# A nanobody against a CRM domain-containing protein

Our target is a CRM domain-containing protein: MLTSKQRAFLKSEAHSLKPIVQIGKNGLNDQIKTSVRNALDARELIKVTLLQNTDEDIHEVAEILEDEIGLETVLKIGRILILYKESSRKDNRKLSVKVKAI

We start from this nanobody: DVQLQASGGGSVQAGGSLRLSCVASQNIFSFNRVGWYRQVPGSQRERVALIKNDKIIYAGSVEGRFTISRDNAKNSIYLQMNNLKPEDSAVYYCRAYKSQTYWGQGTQVTVSS

Computed backbone of the complex, before any changes:
């Protein structure tokens, strides 16, 4: 449950991100969800791209990921998702420490 | 391997009605999300109606005119489309989700003025 200020901070932090998870023709599946979980646990803020060859709806993808992974969607625009989740590993909680201080 | 077979499309004049059907190869109530989407050439698919854990959500443009339902005995979902408008013309796809997304092959709906 991000505040407006926390969301704005995360949007700013996301400007320099490169996509590290891509959703293509095979759509949203368990392999993709595992990749998202692992990436968030390592980085806390990631960019996911829906490739042009997917039939997935970006709003539906965001809803499923929120429900199943318990992440926050920071931004949905075009084919890009910016996703945030506090890491389960204390040593990886660098961004979430800053977010909570806002 | 989940298979979805959509049917019931056709041509109708504005103000008319159509009922779309989508038959699943397994129990339709085993999916967390089932719904109908539509697509016109050159555009992205848009969600028309969704059943999510017994809650029903409609796109604003179809609310009050379209009704989604399920029939466990026939492993089917339906879309009853009333008071059809030319802007409802599209290919309609059923979708089911459990762990991953499954799409039907689509059925054409054409509404003439």
């Amino acid at each position: 449950m991000l505040t407006s200020k926390q969301r704005a901070f995360l949007k700013s932090e996301a400007h320099s991100l490169k996509p590290i998870v891509q959703i293509g023709k095979n759509g949203l599946n368990d392999q993709i969800k595992t990749s998202v979980r692992n990436a968030l646990d390592a980085r806390e803020l990631i960019k996911v791209t829906l490739l042009q060859n997917t039939d997935e709806d970006i709003h539906e993808v965001a809803e499923i990921l929120e429900d199943e992974i318990g992440l926050e969607t920071v931004l949905k625009i075009g084919r890009i998702l910016i996703l945030y989740k506090e890491s389960s590993r204390k040593d990886n909680r660098k961004l979430s420490v800053k977010v909570k201080a806002i | 391997d989940v298979q979805l077979q959509a049917s019931g499309g056709g041509s109708v004049q504005a103000g008319g009605s159509l009922r779309l059907s989508c038959v699943a190869s397994q129990n339709i109530f085993s999916f967390n999300r089932v719904g109908w989407y539509r697509q016109v050439p050159g555009s992205q698919r848009e969600r028309v109606a969704l059943i999510k854990n017994d809650k029903i959500i409609y796109a604003g443009s179809v609310e009050g005119r379209f009704t989604i339902s399920r029939d466990n005995a026939k492993n089917s979902i339906y879309l009853q489309m009333n008071n059809l408008k030319p802007e409802d013309s599209a290919v309609y796809y059923c979708r089911a989700y459990k762990s991953q997304t499954y799409w039907g092959q689509g059925t054409q709906v054409t509404v003439s003025s």

The site is largely acidic. Helices supply the target's Glu60, Glu63, Asp67 and Glu68, along with Ile64, Asp30 and Lys33, while loops add Leu28, Asn29, Asp55, Glu56 and Asp57. The nanobody meets it with salt bridges from Arg33 in CDR1, Lys52 in CDR2, Arg95 in CDR3 and the framework's Arg45 and Arg47. Numbering is sequential along each chain and follows no antibody scheme.

Every structure and binding change here is computed from modelled interfaces, and none is measured. Each trial makes substitutions in the nanobody and is compared with the baseline, the best design so far.

## The CDR3 loop

We begin with Ser99→Gly/Gln100→Ile/Thr101→Tyr, and predicted affinity is lower. The original residues touch the target's Lys33, Asn29 and Glu56, respectively. The variant cannot be placed reliably, so we cannot say which change matters.

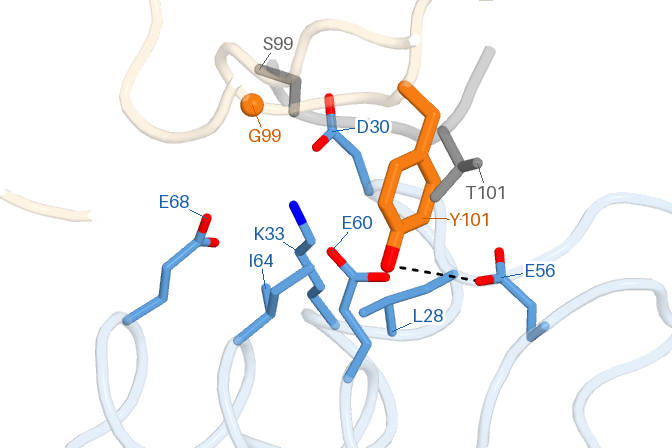
Thr101→Tyr and Ser99→Gly near the target's Asp30, Lys33 and Glu56, with old side chains gray, new ones orange and target residues blue. Dashes in these pictures mark polar contacts in a single prediction; the discussion ignores those that don't recur across predictions.

Arg95→Tyr/Tyr97→His leaves predicted affinity about the same. Tyr95 trades salt bridges with the target's Glu56 and Glu60 for a hydrogen bond to Glu60, still lying against it. His97 gives up Glu68, keeps Lys33 and Ile64, and adds Leu28. Gains and losses may cancel.

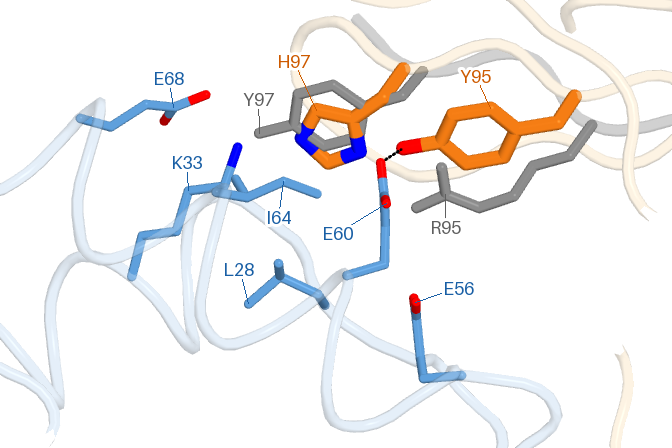
Tyr97→His and Arg95→Tyr among the target's Leu28, Lys33, Glu60 and Ile64.

With Arg95→Tyr/Ser99→Glu, the predicted effect is again neutral. Tyr95 behaves as before. Glu99 retains the backbone hydrogen bond to the target's Lys33 but brings its negative charge close to Asp30. The nanobody's Tyr37 gains packing with Glu60, while Gln100 loses Asn29.

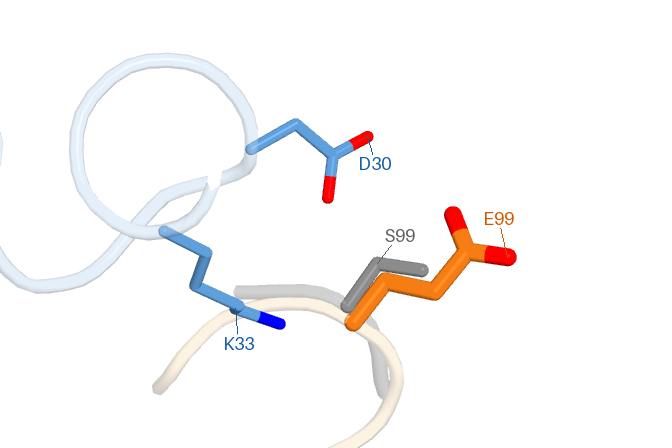
Ser99→Glu beside the target's Asp30 and Lys33.

The combination Arg95→Tyr/Tyr97→His/Ser99→Glu is a better predicted binder and becomes the baseline. Tyr95 and His97 make the contacts we have just seen, but Glu99 now forms a hydrogen bond with the target's Asp30, backbone to backbone. Thr101 does likewise with Leu28, Lys98 takes up a backbone bond to Lys33, and Tyr37 rests against Asp57. Neither pair helped by itself, which suggests that the three together seat the loop differently.

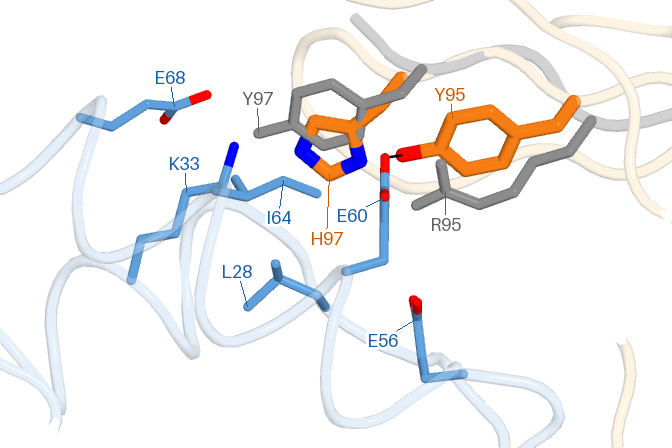
Tyr97→His and Arg95→Tyr with the target's Leu28, Lys33, Glu56, Glu60 and Ile64.

Leu50→Ile/Gln100→Arg makes little difference to predicted affinity, so the baseline stays. Either side chain at position 50 only grazes the target, and Arg100 lies against Asn29 as glutamine does. The nanobody's Lys52 gains a salt bridge with Glu63, to no evident benefit.

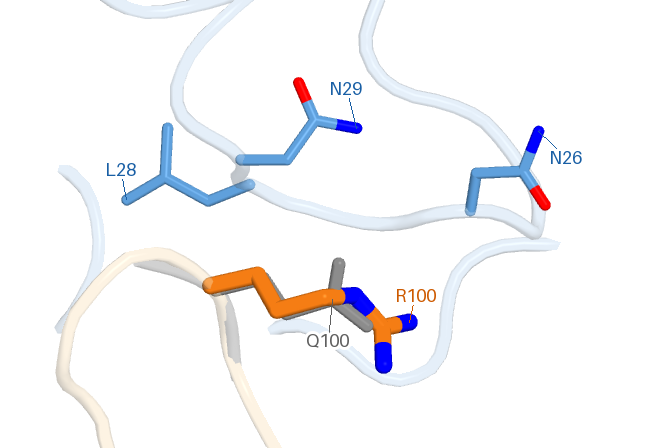
Gln100→Arg near the target's Asn26, Leu28 and Asn29.

## CDR1 and CDR3 along the helices

For Arg33→Asn/Glu99→Lys, the predicted effect is strongly negative. In the baseline, Arg33 pairs with the target's Glu60, Glu63 and Asp67 and leans on Ile64. Asparagine is short and neutral, and Lys99 reverses a charge near the target's Lys33. Either could hurt, and no dependable pose emerges to separate them.

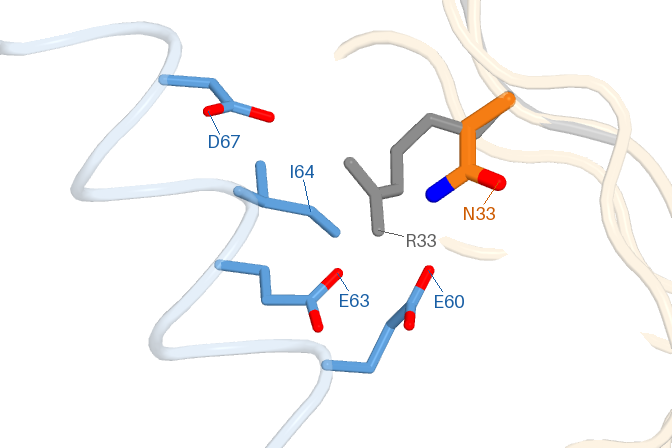
Arg33→Asn, overlaid on the baseline pose, with the target's Glu60, Glu63, Ile64 and Asp67.

Leu50→Gly/His97→Tyr/Thr101→Ser is a much poorer predicted binder, and its placement is uncertain. Restoring tyrosine may undo the fit of His97 against the target's Leu28. Serine lacks the methyl group that may help Thr101 pack against Glu56, and glycine could loosen CDR2.

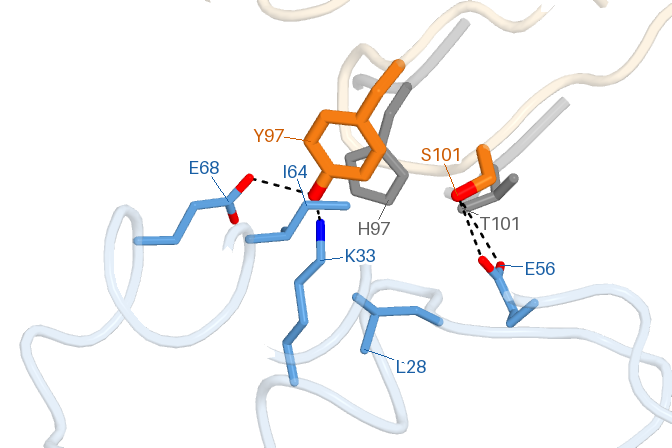
His97→Tyr and Thr101→Ser near the target's Leu28, Lys33, Glu56 and Ile64.

Predicted affinity is also far lower with Arg33→Leu/Tyr95→Thr. Leucine cannot form salt bridges, and threonine is probably too short to cover the target's Glu60 as the tyrosine ring does. Without a convincing pose, both remain inferences.

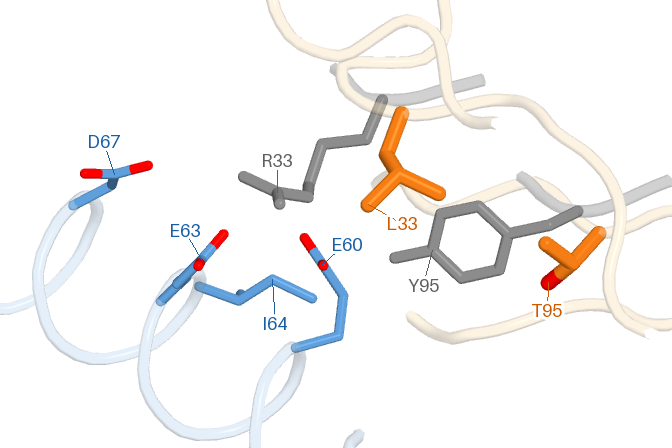
Arg33→Leu and Tyr95→Thr facing the target's Glu60, Glu63, Ile64 and Asp67.

Arg33→Leu/Gln100→His has a large negative predicted effect, again with no settled pose. Position 100 has already accepted arginine against the target's Asn29, so suspicion falls mainly on placing a hydrophobic leucine among acids, although histidine is not cleared.

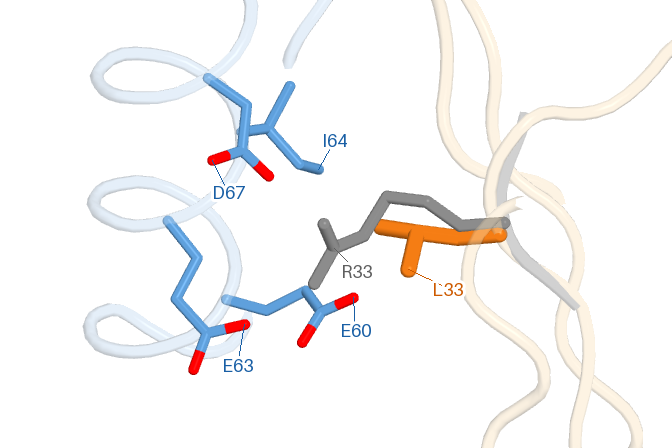
Arg33→Leu, overlaid on the baseline pose, near the target's Glu60, Glu63 and Asp67.

Next comes Arg33→Gly/His97→Met, a far poorer predicted binder that the model cannot position with confidence. Glycine removes the charged side chain altogether. Methionine might suit the target's Leu28 and Ile64, but it is a weak substitute for histidine as a hydrogen-bond partner for Lys33.

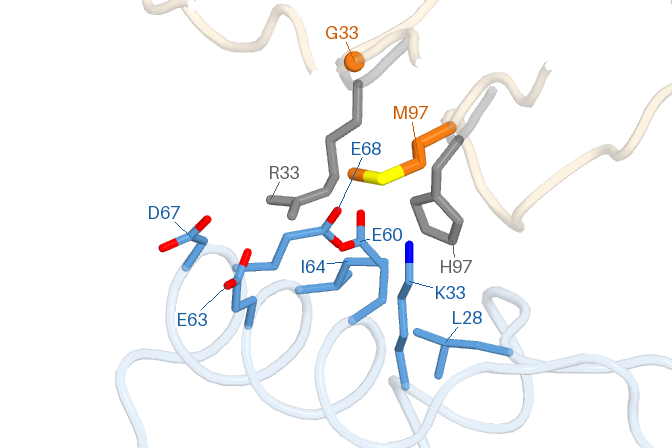
His97→Met and Arg33→Gly, overlaid on the baseline pose, with the target's Leu28, Lys33, Glu60 and Ile64.

With Tyr95→Gln/Lys98→Glu/Glu99→Val, predicted affinity is much lower and the pose is unresolved. The ring against the target's Glu60 is gone. Positions 98 and 99 bond to Lys33 and Asp30 through the backbone, so their new side chains may act by changing the loop's shape or charge.

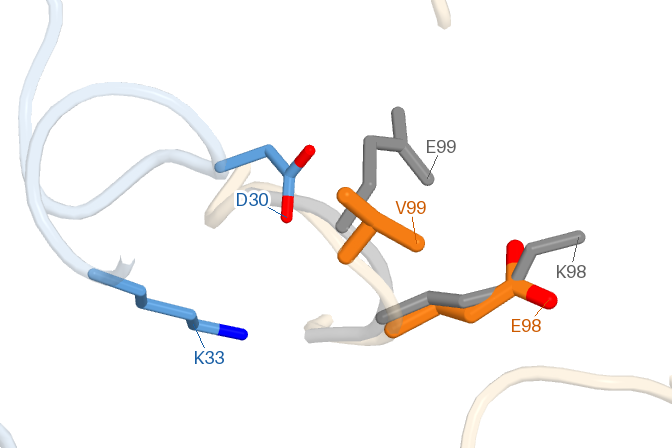
Glu99→Val and Lys98→Glu beside the target's Asp30 and Lys33.

The predicted effect of Arg33→Lys/Leu50→Tyr/Tyr95→Asp is sharply negative, with no reliable pose. Lysine keeps the charge but lacks arginine's broad, forked tip for engaging several acids. We cannot blame it alone, since Asp95 would put an acid beside the target's Glu60, and Tyr50 adds bulk nearby.

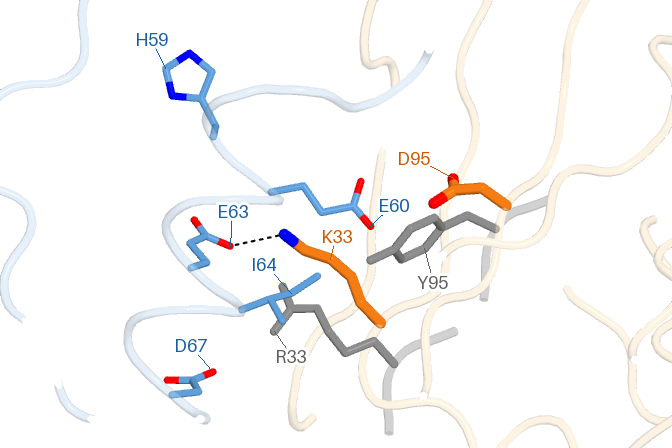
Arg33→Lys and Tyr95→Asp near the target's Glu60, Glu63 and Asp67.

## CDR3 and the periphery of the interface

Glu99→His/Gln100→Ile is a poorer predicted binder. His99 packs against the target's Asp30 and hydrogen-bonds to it, replacing the backbone pairing, while Ile100 still touches Asn29. However, His97 and Thr101 both lose Leu28, and Tyr37 loses Asp57. A local gain seems to cost the loop its wider fit.

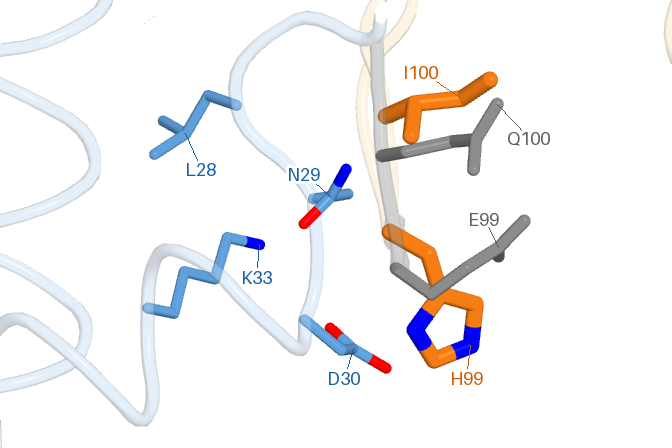
Glu99→His and Gln100→Ile near the target's Leu28, Asn29, Asp30 and Lys33.

Lys55→Glu/Lys98→Arg gives higher predicted affinity, and we carry both forward. Position 55 in CDR2 has no lasting contact with the target before or after, and Arg98 keeps the same backbone bond to Lys33. The contacts do not explain this gain.

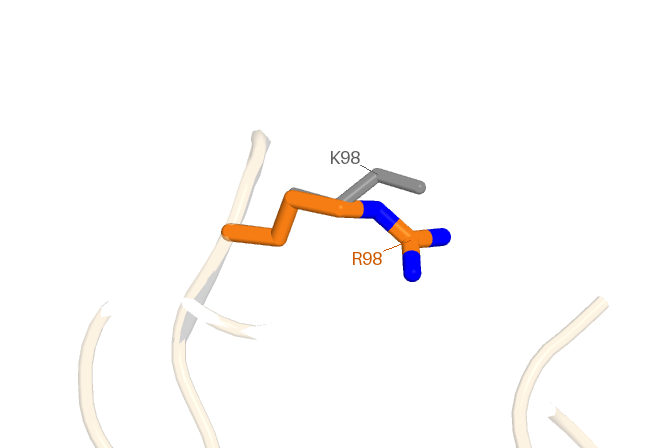
Lys98→Arg, with no target residue close enough to be drawn.

Arg98→Tyr/Glu99→Tyr/Gln100→Asp gives a far lower predicted affinity and no trustworthy pose. Two bulky rings may disturb the stretch of backbone that meets the target's Lys33 and Asp30, while Asp100 adds negative charge near an acidic surface.

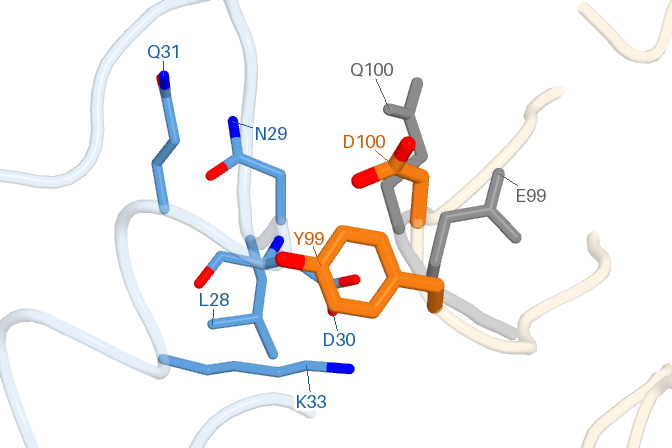
Glu99→Tyr and Gln100→Asp, overlaid on the baseline pose, near the target's Asn29, Asp30 and Lys33.

For Ile28→Val/Phe29→Ser/Asn53→Gly, the predicted effect is positive, making this the baseline. None of these CDR1 and CDR2 positions touches the target consistently, with either side chain. Smaller residues might let the loops settle differently, but the contacts offer no explanation.

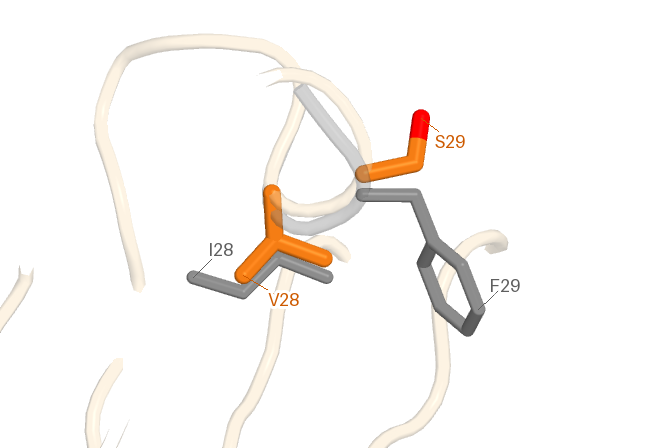
Ile28→Val and Phe29→Ser, with no target residue near enough to show.

Leu50→Lys/Glu99→Thr/Gln100→Lys is a much poorer predicted binder. Lys50 forms salt bridges with the target's Glu60 and Glu63, but Arg33 loses those very bridges, gaining only packing with Asp67. Meanwhile, Thr99 and Lys100 merely brush the target, and His97 loses Leu28. The added charge appears to compete with Arg33 while CDR3 loosens its hold.

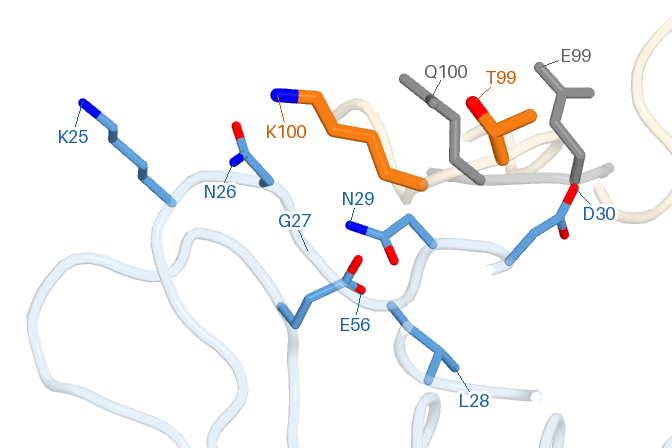
Glu99→Thr and Gln100→Lys near the target's Leu28, Asn29, Asp30 and Glu56.

Predicted affinity is higher with Val34→Ile/Ile57→Val, and both are kept. Neither position makes steady contact, yet the interface shifts. Arg33 adds packing against the target's Glu63, Lys52 switches its salt bridge from Asp67 to Glu63, and Tyr95 loses its hydrogen bond to Glu60 while still lying against it. Repacking within the nanobody may be responsible.

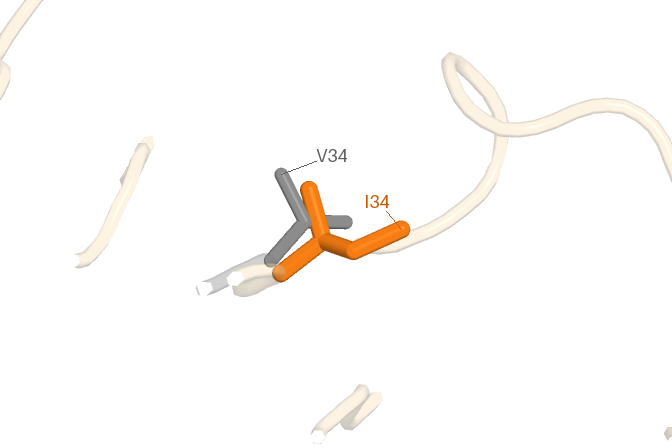
Val34→Ile, with no target residue close enough to appear.

## The interface as a whole

That last baseline is the best design overall, a far better predicted binder than the start, with a confidently modelled interface: DVQLQASGGGSVQAGGSLRLSCVASQNVSSFNRIGWYRQVPGSQRERVALIKGDEIVYAGSVEGRFTISRDNAKNSIYLQMNNLKPEDSAVYYCYAHREQTYWGQGTQVTVSS

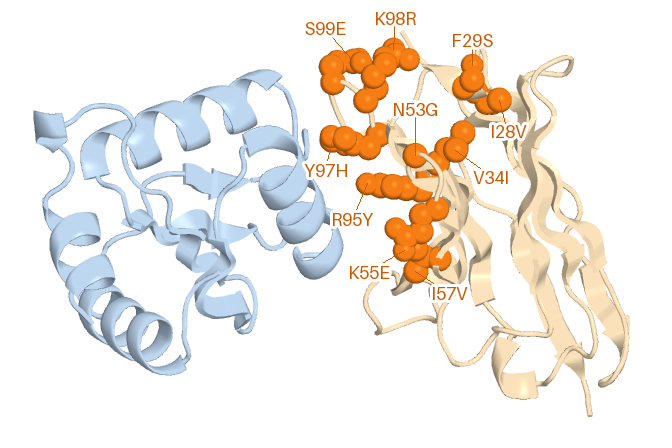
The final complex, with the target pale blue, the nanobody pale orange and side chains that differ from the start as orange spheres.

What does this target want? The predictions favor positive side chains facing its acids: Arg33 against Glu60, Glu63 and Asp67, Arg47 against Glu60 and Glu63, Lys52 against Glu63, and Arg45 against Asp55. The framework's Tyr37 and Trp103 add aromatic contacts with Asp57 and Asp55. Of these nanobody positions, only 33 is varied, and every replacement fares badly, though always alongside other changes.

In CDR3, they favor Tyr95, His97 and Glu99 as a set. That means a ring against the target's Glu60, a compact polar ring touching Leu28, Ile64 and Lys33, and a loop whose backbone bonds to Leu28, Asp30 and Lys33. Thr101 also holds Glu56, and position 100 accepts glutamine or arginine. Arg98 and the peripheral Val28, Ser29, Ile34, Gly53, Glu55 and Val57 are favored in their groups, with no individual credit.

The predictions argue against replacing Arg33, crowding its partners with another positive charge at position 50, or reworking CDR3 in ways that sacrifice its backbone bonds and its contact with the target's Leu28.